# Nanobody variants against a DUF5678 domain-containing protein

The target is a DUF5678 domain-containing protein from Oscillatoriales.

Target sequence: MINTSETHFNPRLGKVFPGREPNPEEIEKVEAEMQALMKRCDEIFEAAKPKLIDDYYDWYMVIEPESGDYFIDKDDKVAIQKAREKHQDTWCAVYGINETGACCRV

Starting nanobody, with each chain numbered sequentially: EVQLVESGGGVVQPGGSLRLSCAASGSSVSENIMAWYRQAPGKQRELVALILRTGGTQSADSVKGRFTISRVNAKDTVYLQMNSLRPEDTALYYCYMLRAEGGLFRRYWGQGTLVTVSS

Predicted starting complex, target first:
Amino acid sequence: MINTSETHFNPRLGKVFPGREPNPEEIEKVEAEMQALMKRCDEIFEAAKPKLIDDYYDWYMVIEPESGDYFIDKDDKVAIQKAREKHQDTWCAVYGINETGACCRV
Amino acid sequence: EVQLVESGGGVVQPGGSLRLSCAASGSSVSENIMAWYRQAPGKQRELVALILRTGGTQSADSVKGRFTISRVNAKDTVYLQMNSLRPEDTALYYCYMLRAEGGLFRRYWGQGTLVTVSS
Repeated sequence: MINTSETHFNPRLGKVFPGREPNPEEIEKVEAEMQALMKRCDEIFEAAKPKLIDDYYDWYMVIEPESGDYFIDKDDKVAIQKAREKHQDTWCAVYGINETGACCRV
Repeated sequence: EVQLVESGGGVVQPGGSLRLSCAASGSSVSENIMAWYRQAPGKQRELVALILRTGGTQSADSVKGRFTISRVNAKDTVYLQMNSLRPEDTALYYCYMLRAEGGLFRRYWGQGTLVTVSS
């Protein structure tokens, strides 16, 4: 599925600037925005983790950082779908509900 | 899927050097933000150094001038060169990948490699 019309953060900077390569300042700005979004998501994850980890260990949590909403499921695709039903056009972060938040897949 | 395997840890005297390696599989190091974190006993995990997809690097103030992160894309490997090691650098060192794709962020950790700095 091609995400060619996205207006929010896009890790592939050249996709939103047709006809030219992004300059180093544009790349740095997007990288800083990405780090800020992940920091916000980490804060939400750490606040939610103590109340979820015992019952939902290694389930997935999908966090939308602008709203602070999060969605959980044992299947990451389902958790992502729940997030996308409410937040279609924003970046979300996917975590495993475990000590580090790592997404471990077998 | 994504796996990160650290190596190169060990015991070293103060003032010594070590080079840590992190071999990535399932996703390339060039398309992701890569980092090293560390966790000393009784402390919170902390960022040591990161390398952006552009190749730009950032380091924690406590290790600036002593530790250098680098990568070799053809080997899908990230390195941490640690020089002028101090006892306070003793910690488990973790490789970290932040993957951003399709409007989603995912983070991955290795199992860690132990660095002990003692006389």

All structures and binding changes here are computed predictions, and none has been confirmed by measurement.

1. F105L replaces a CDR3 phenylalanine that lies against target M34, L37, M38, W91 and A93, its backbone paired with C92 and V94. The mutant is predicted to associate more readily than the starting nanobody and becomes the template, the design on which further replacements are made. Leucine keeps the same partners, and binder L98 and T54 now reach target M34 and P24, respectively. The smaller side chain probably fits this hydrophobic patch more comfortably.

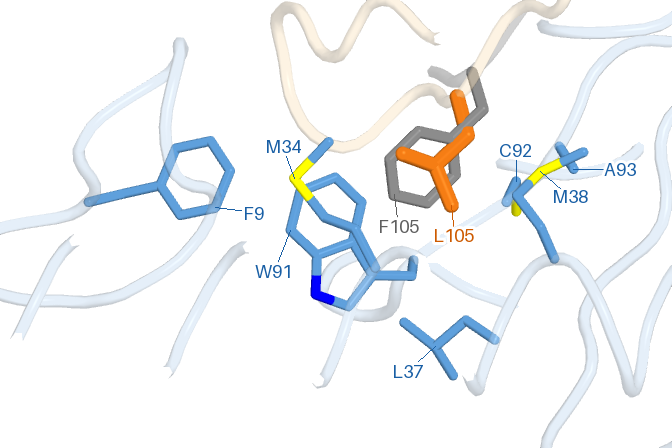
F105L beside target M34, M38 and W91, with the old side chain gray, the new one orange and target residues blue. In every panel, a dashed line is a polar contact in that particular model; the description keeps to bonds found in a majority of the models.

2. T54S/L105V trims that leucine along with a CDR2 threonine that touches target P24 and I27 and hydrogen-bonds to E28. Predicted affinity turns out lower, so the template stays. Serine only grazes the target, while valine keeps the backbone pairing but loses target M34 and L37. Both look too short, though their effects cannot be separated.

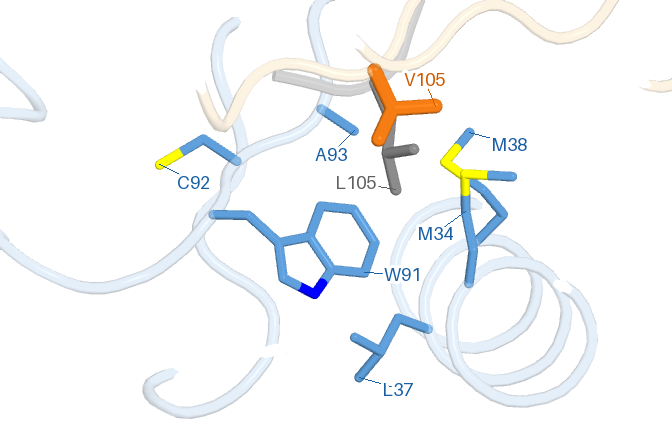
L105V among target M34, L37, M38 and W91.

3. L52K replaces a CDR2 leucine resting against target E31. It strengthens modelled binding and is carried forward. The lysine forms a salt bridge with target E28, and a positive charge plausibly suits this acidic helix face.

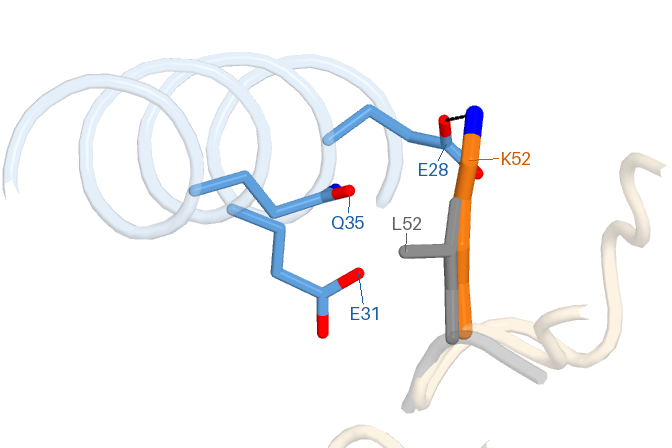
L52K near target E28, E31 and Q35.

4. K52L/R107Q changes the lysine paired with target E28 and a CDR3 arginine that touches target M38 and forms a salt bridge with D42. With both in place, the binder is predicted to underperform the template. L52 returns to target E31, while Q107 meets target Y95 and hydrogen-bonds to the G101 backbone. Losing either charge pair could account for the drop.

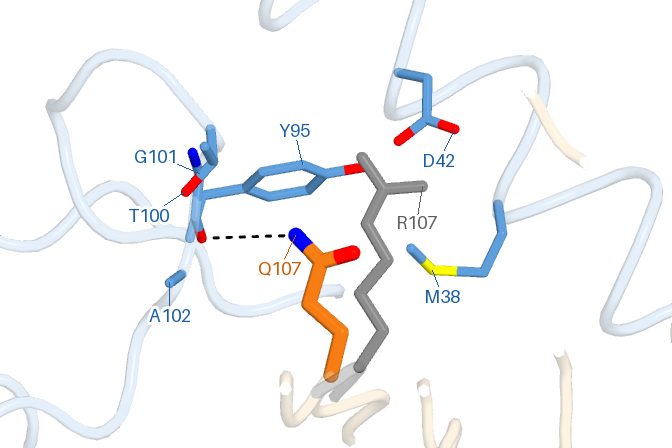
R107Q with target M38, D42, Y95 and G101.

5. G56S/G103R replaces two glycines: G56 has no steady contact, and G103 hydrogen-bonds through its backbone to target R84 and C92. The change helps predicted binding, and both replacements join the template. S56 hydrogen-bonds to target E28. R103 keeps the backbone bonds, lies along target T90 and W91, and bonds to the backbones of G14 and D89. Either new side chain could supply the gain.

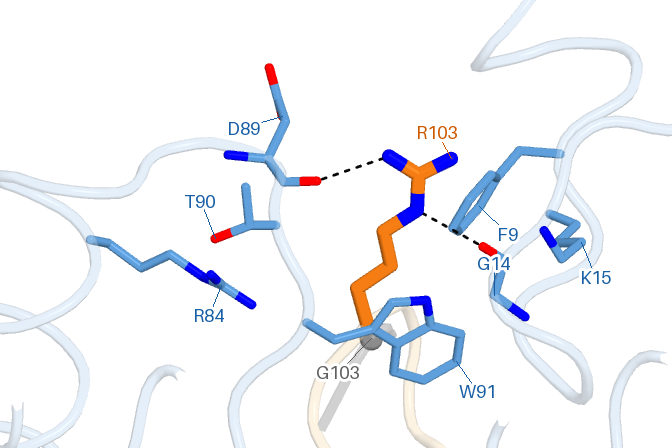
G103R amid target G14, R84, D89, T90 and W91.

6. R53E reverses the charge of a CDR2 residue that forms a salt bridge with target E31, touches L13 and I27, and bonds to the R12 backbone. Under this replacement the interface is expected to weaken, and the template stands. E53 does pair with target R12, but it also sits close to target E31, where repulsion probably outweighs that benefit.

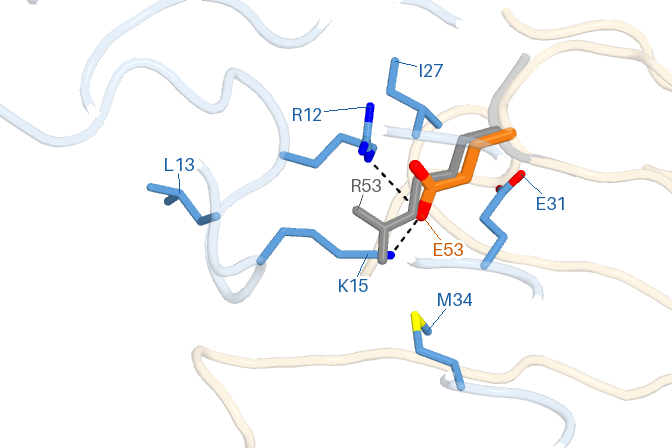
R53E with target R12, L13, I27 and E31.

7. K52Y puts an aromatic ring in place of the lysine that pairs with target E28. The mutant is predicted to associate about as readily as the template and is not kept. Tyrosine lies across target E28 and E31, and binder L50 and Y96 pick up target Q35. These contacts may offset the salt bridge, or the charge may matter little in this template.

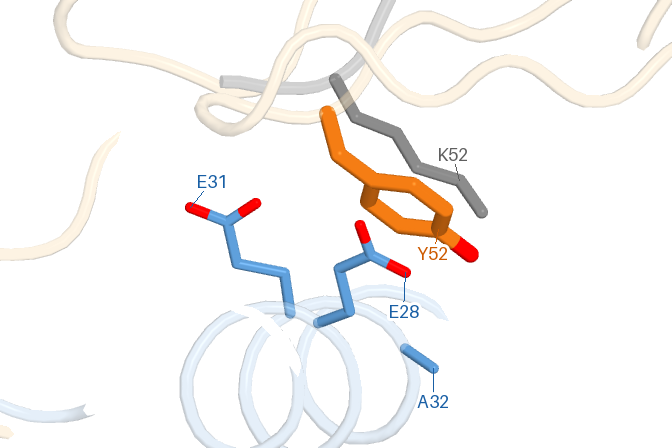
K52Y alongside target E28, E31 and A32.

8. K52L/R107Q again replaces the residues paired with target E28 and D42, now in a template carrying S56 and R103. Computed affinity comes out essentially unchanged, and the template stays. As before, L52 meets target E31, and Q107 meets target Y95 and G101, so these contacts do not explain the difference from mutant 4. Perhaps the added anchoring from binder S56 and R103 makes the charges easier to spare.

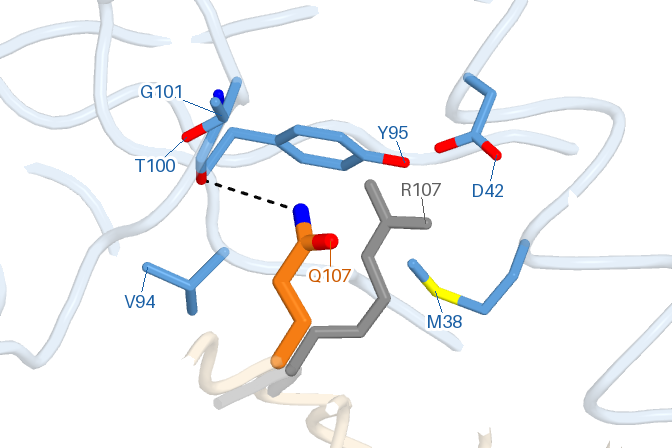
R107Q near target D42, V94, Y95 and G101.

9. R107T alone shortens the side chain that spans target M38 and D42. This replacement weakens predicted binding and is dropped. Threonine only brushes target M38, V94, G101 and C103. It seems too short to make either arginine's salt bridge or the alternative hydrogen bond that glutamine finds.

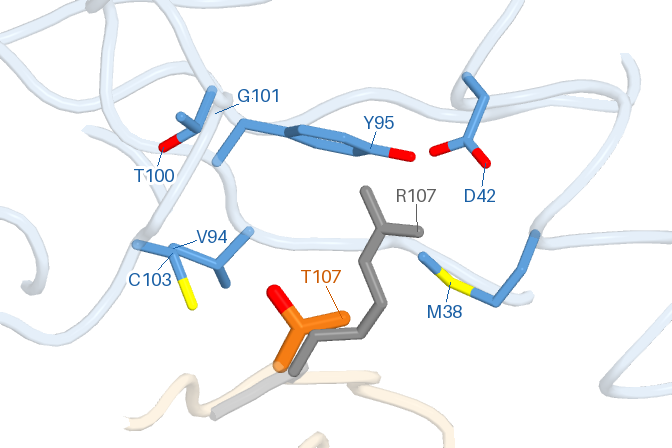
R107T with target M38, D42, V94, G101 and C103.

10. K52N swaps the lysine facing target E28 for a small neutral amide. With asparagine in place, the binder is expected to roughly match the template, which is retained. N52 simply rests against target E31. The salt bridge therefore looks dispensable here, possibly because binder S56 already engages target E28.

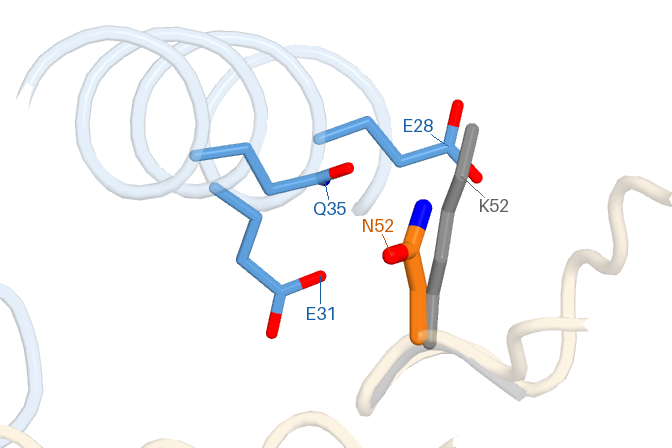
K52N beside target E28, E31 and Q35.

11. K52L/R53S removes neighbouring CDR2 charges: K52 pairs with target E28, while R53 pairs with target E31 and reaches R12, L13 and I27. The change helps computed binding, and this mutant becomes the template. L52 lies against target E28, and S53 hydrogen-bonds to target E31 through both side chain and backbone. Compact contacts may cost less than ordering and desolvating long charged side chains, but neither replacement is tested alone.

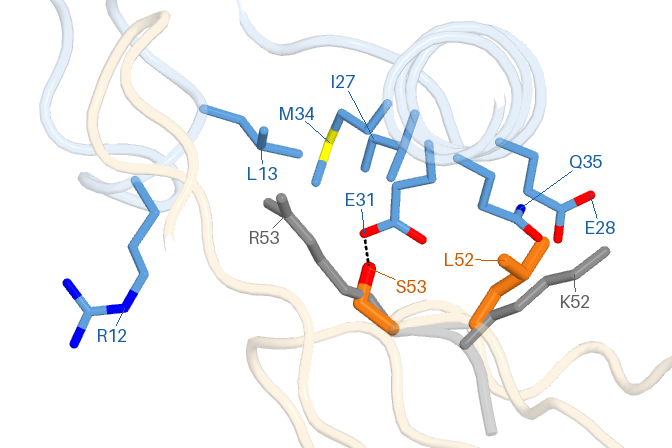
K52L/R53S with target R12, I27, E28 and E31.

12. Q58G/R103G removes a CDR2 glutamine that just grazes target Q35 and the arginine lying on target T90 and W91. The modelled interface becomes weaker, so the template keeps both residues. G103 preserves the backbone bonds to target R84 and C92, but the side-chain packing is gone, and binder L104 loses target V94. That suggests a role for R103, although a more flexible position 58 could also contribute.

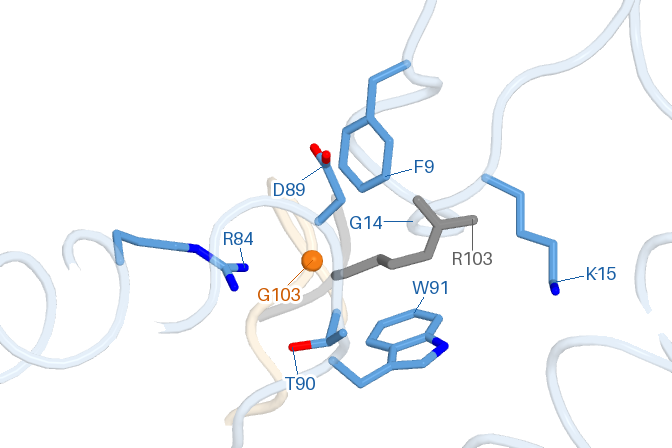
R103G near target R84, T90 and W91.

13. A100D introduces an acid where a CDR3 alanine touches target M34 and W91. The mutant is predicted to associate about as readily as the template and is set aside. Aspartate keeps the same neighbours, and the backbone of binder G102 gains a bond to target R84. The site may be open enough for the carboxylate to stay solvated.

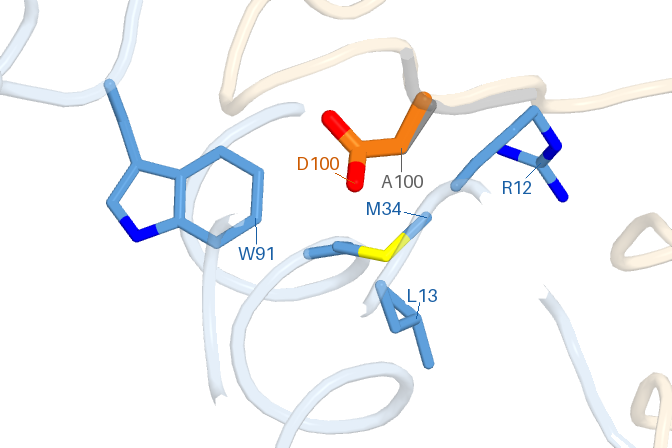
A100D beside target M34 and W91.

14. L52Y/R107Q replaces the leucine on target E28 and the arginine on target M38 and D42. Predicted affinity turns out much the same, leaving the template as it is. Y52 covers target E28 and E31 and hydrogen-bonds to Q35, while Q107 keeps target M38 and bonds to the G101 backbone. Together these may make up for the lost salt bridge.

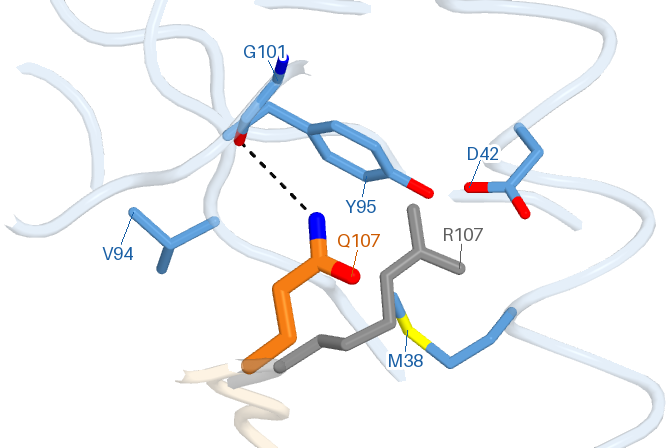
R107Q among target M38, D42 and G101.

15. L98T puts a smaller, polar residue where a CDR3 leucine contacts target M34 and M38. The replacement weakens modelled binding and is not carried forward. Threonine makes no lasting contact with the target, which suggests that these methionines need a hydrophobic partner with more reach.

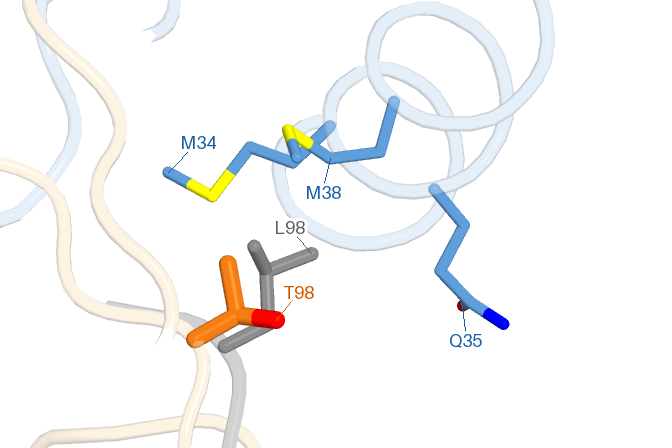
L98T with target M34, Q35 and M38.

16. G102V/Y108I alters a CDR3 glycine that skims target W91 and a tyrosine with no steady contact. With both in place, the binder is predicted to roughly match the template, which stays. V102 touches target F9 and makes backbone hydrogen bonds with P11 and R84, while I108 remains out of contact. The contacts do not explain why this brings no gain.

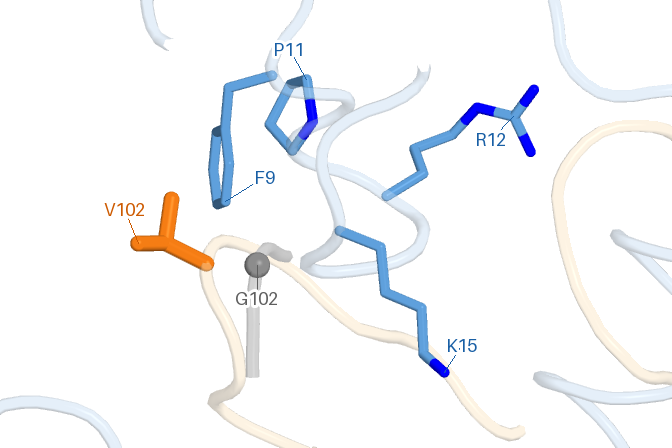
G102V near target F9, P11, R12 and K15.

The best design overall is mutant 11, which differs from the start by R53S/G56S/G103R/F105L. It is predicted to bind far better than the starting nanobody, and its interface is modelled with confidence.

Final sequence: EVQLVESGGGVVQPGGSLRLSCAASGSSVSENIMAWYRQAPGKQRELVALILSTGSTQSADSVKGRFTISRVNAKDTVYLQMNSLRPEDTALYYCYMLRAEGRLLRRYWGQGTLVTVSS

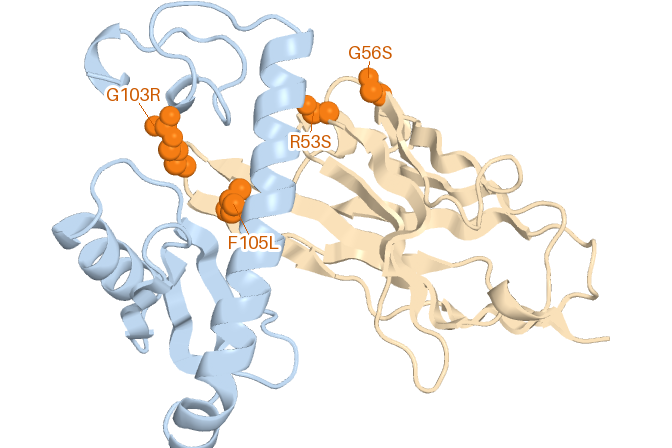
The final complex, with the target pale blue, the binder pale orange and side chains that differ from the start as orange spheres.

The predictions favor a CDR3 that pairs its backbone, at positions 103 and 105, with the target strand at C92 and V94, and covers the hydrophobic surface alongside. Leucine suits 105 better than phenylalanine, L98 covers target M34 and M38, and arginine at 103 lies over target T90 and W91. Binder L104 and R106, never varied, engage target I80 and D76, respectively. At 107, arginine pairs with target D42, and glutamine is tolerated in double mutants once binder S56 and R103 are present.

In CDR2, the predictions favor small hydroxyl side chains at 53, 54 and 56 that hydrogen-bond to target E31 and E28. With binder S56 and R103 in place, position 52 accepts quite different residues. The things to avoid are an acid at 53, threonine at 98 or 107 and, on the evidence of double mutants only, trimming 54 and 105 or stripping 58 and 103 to glycine.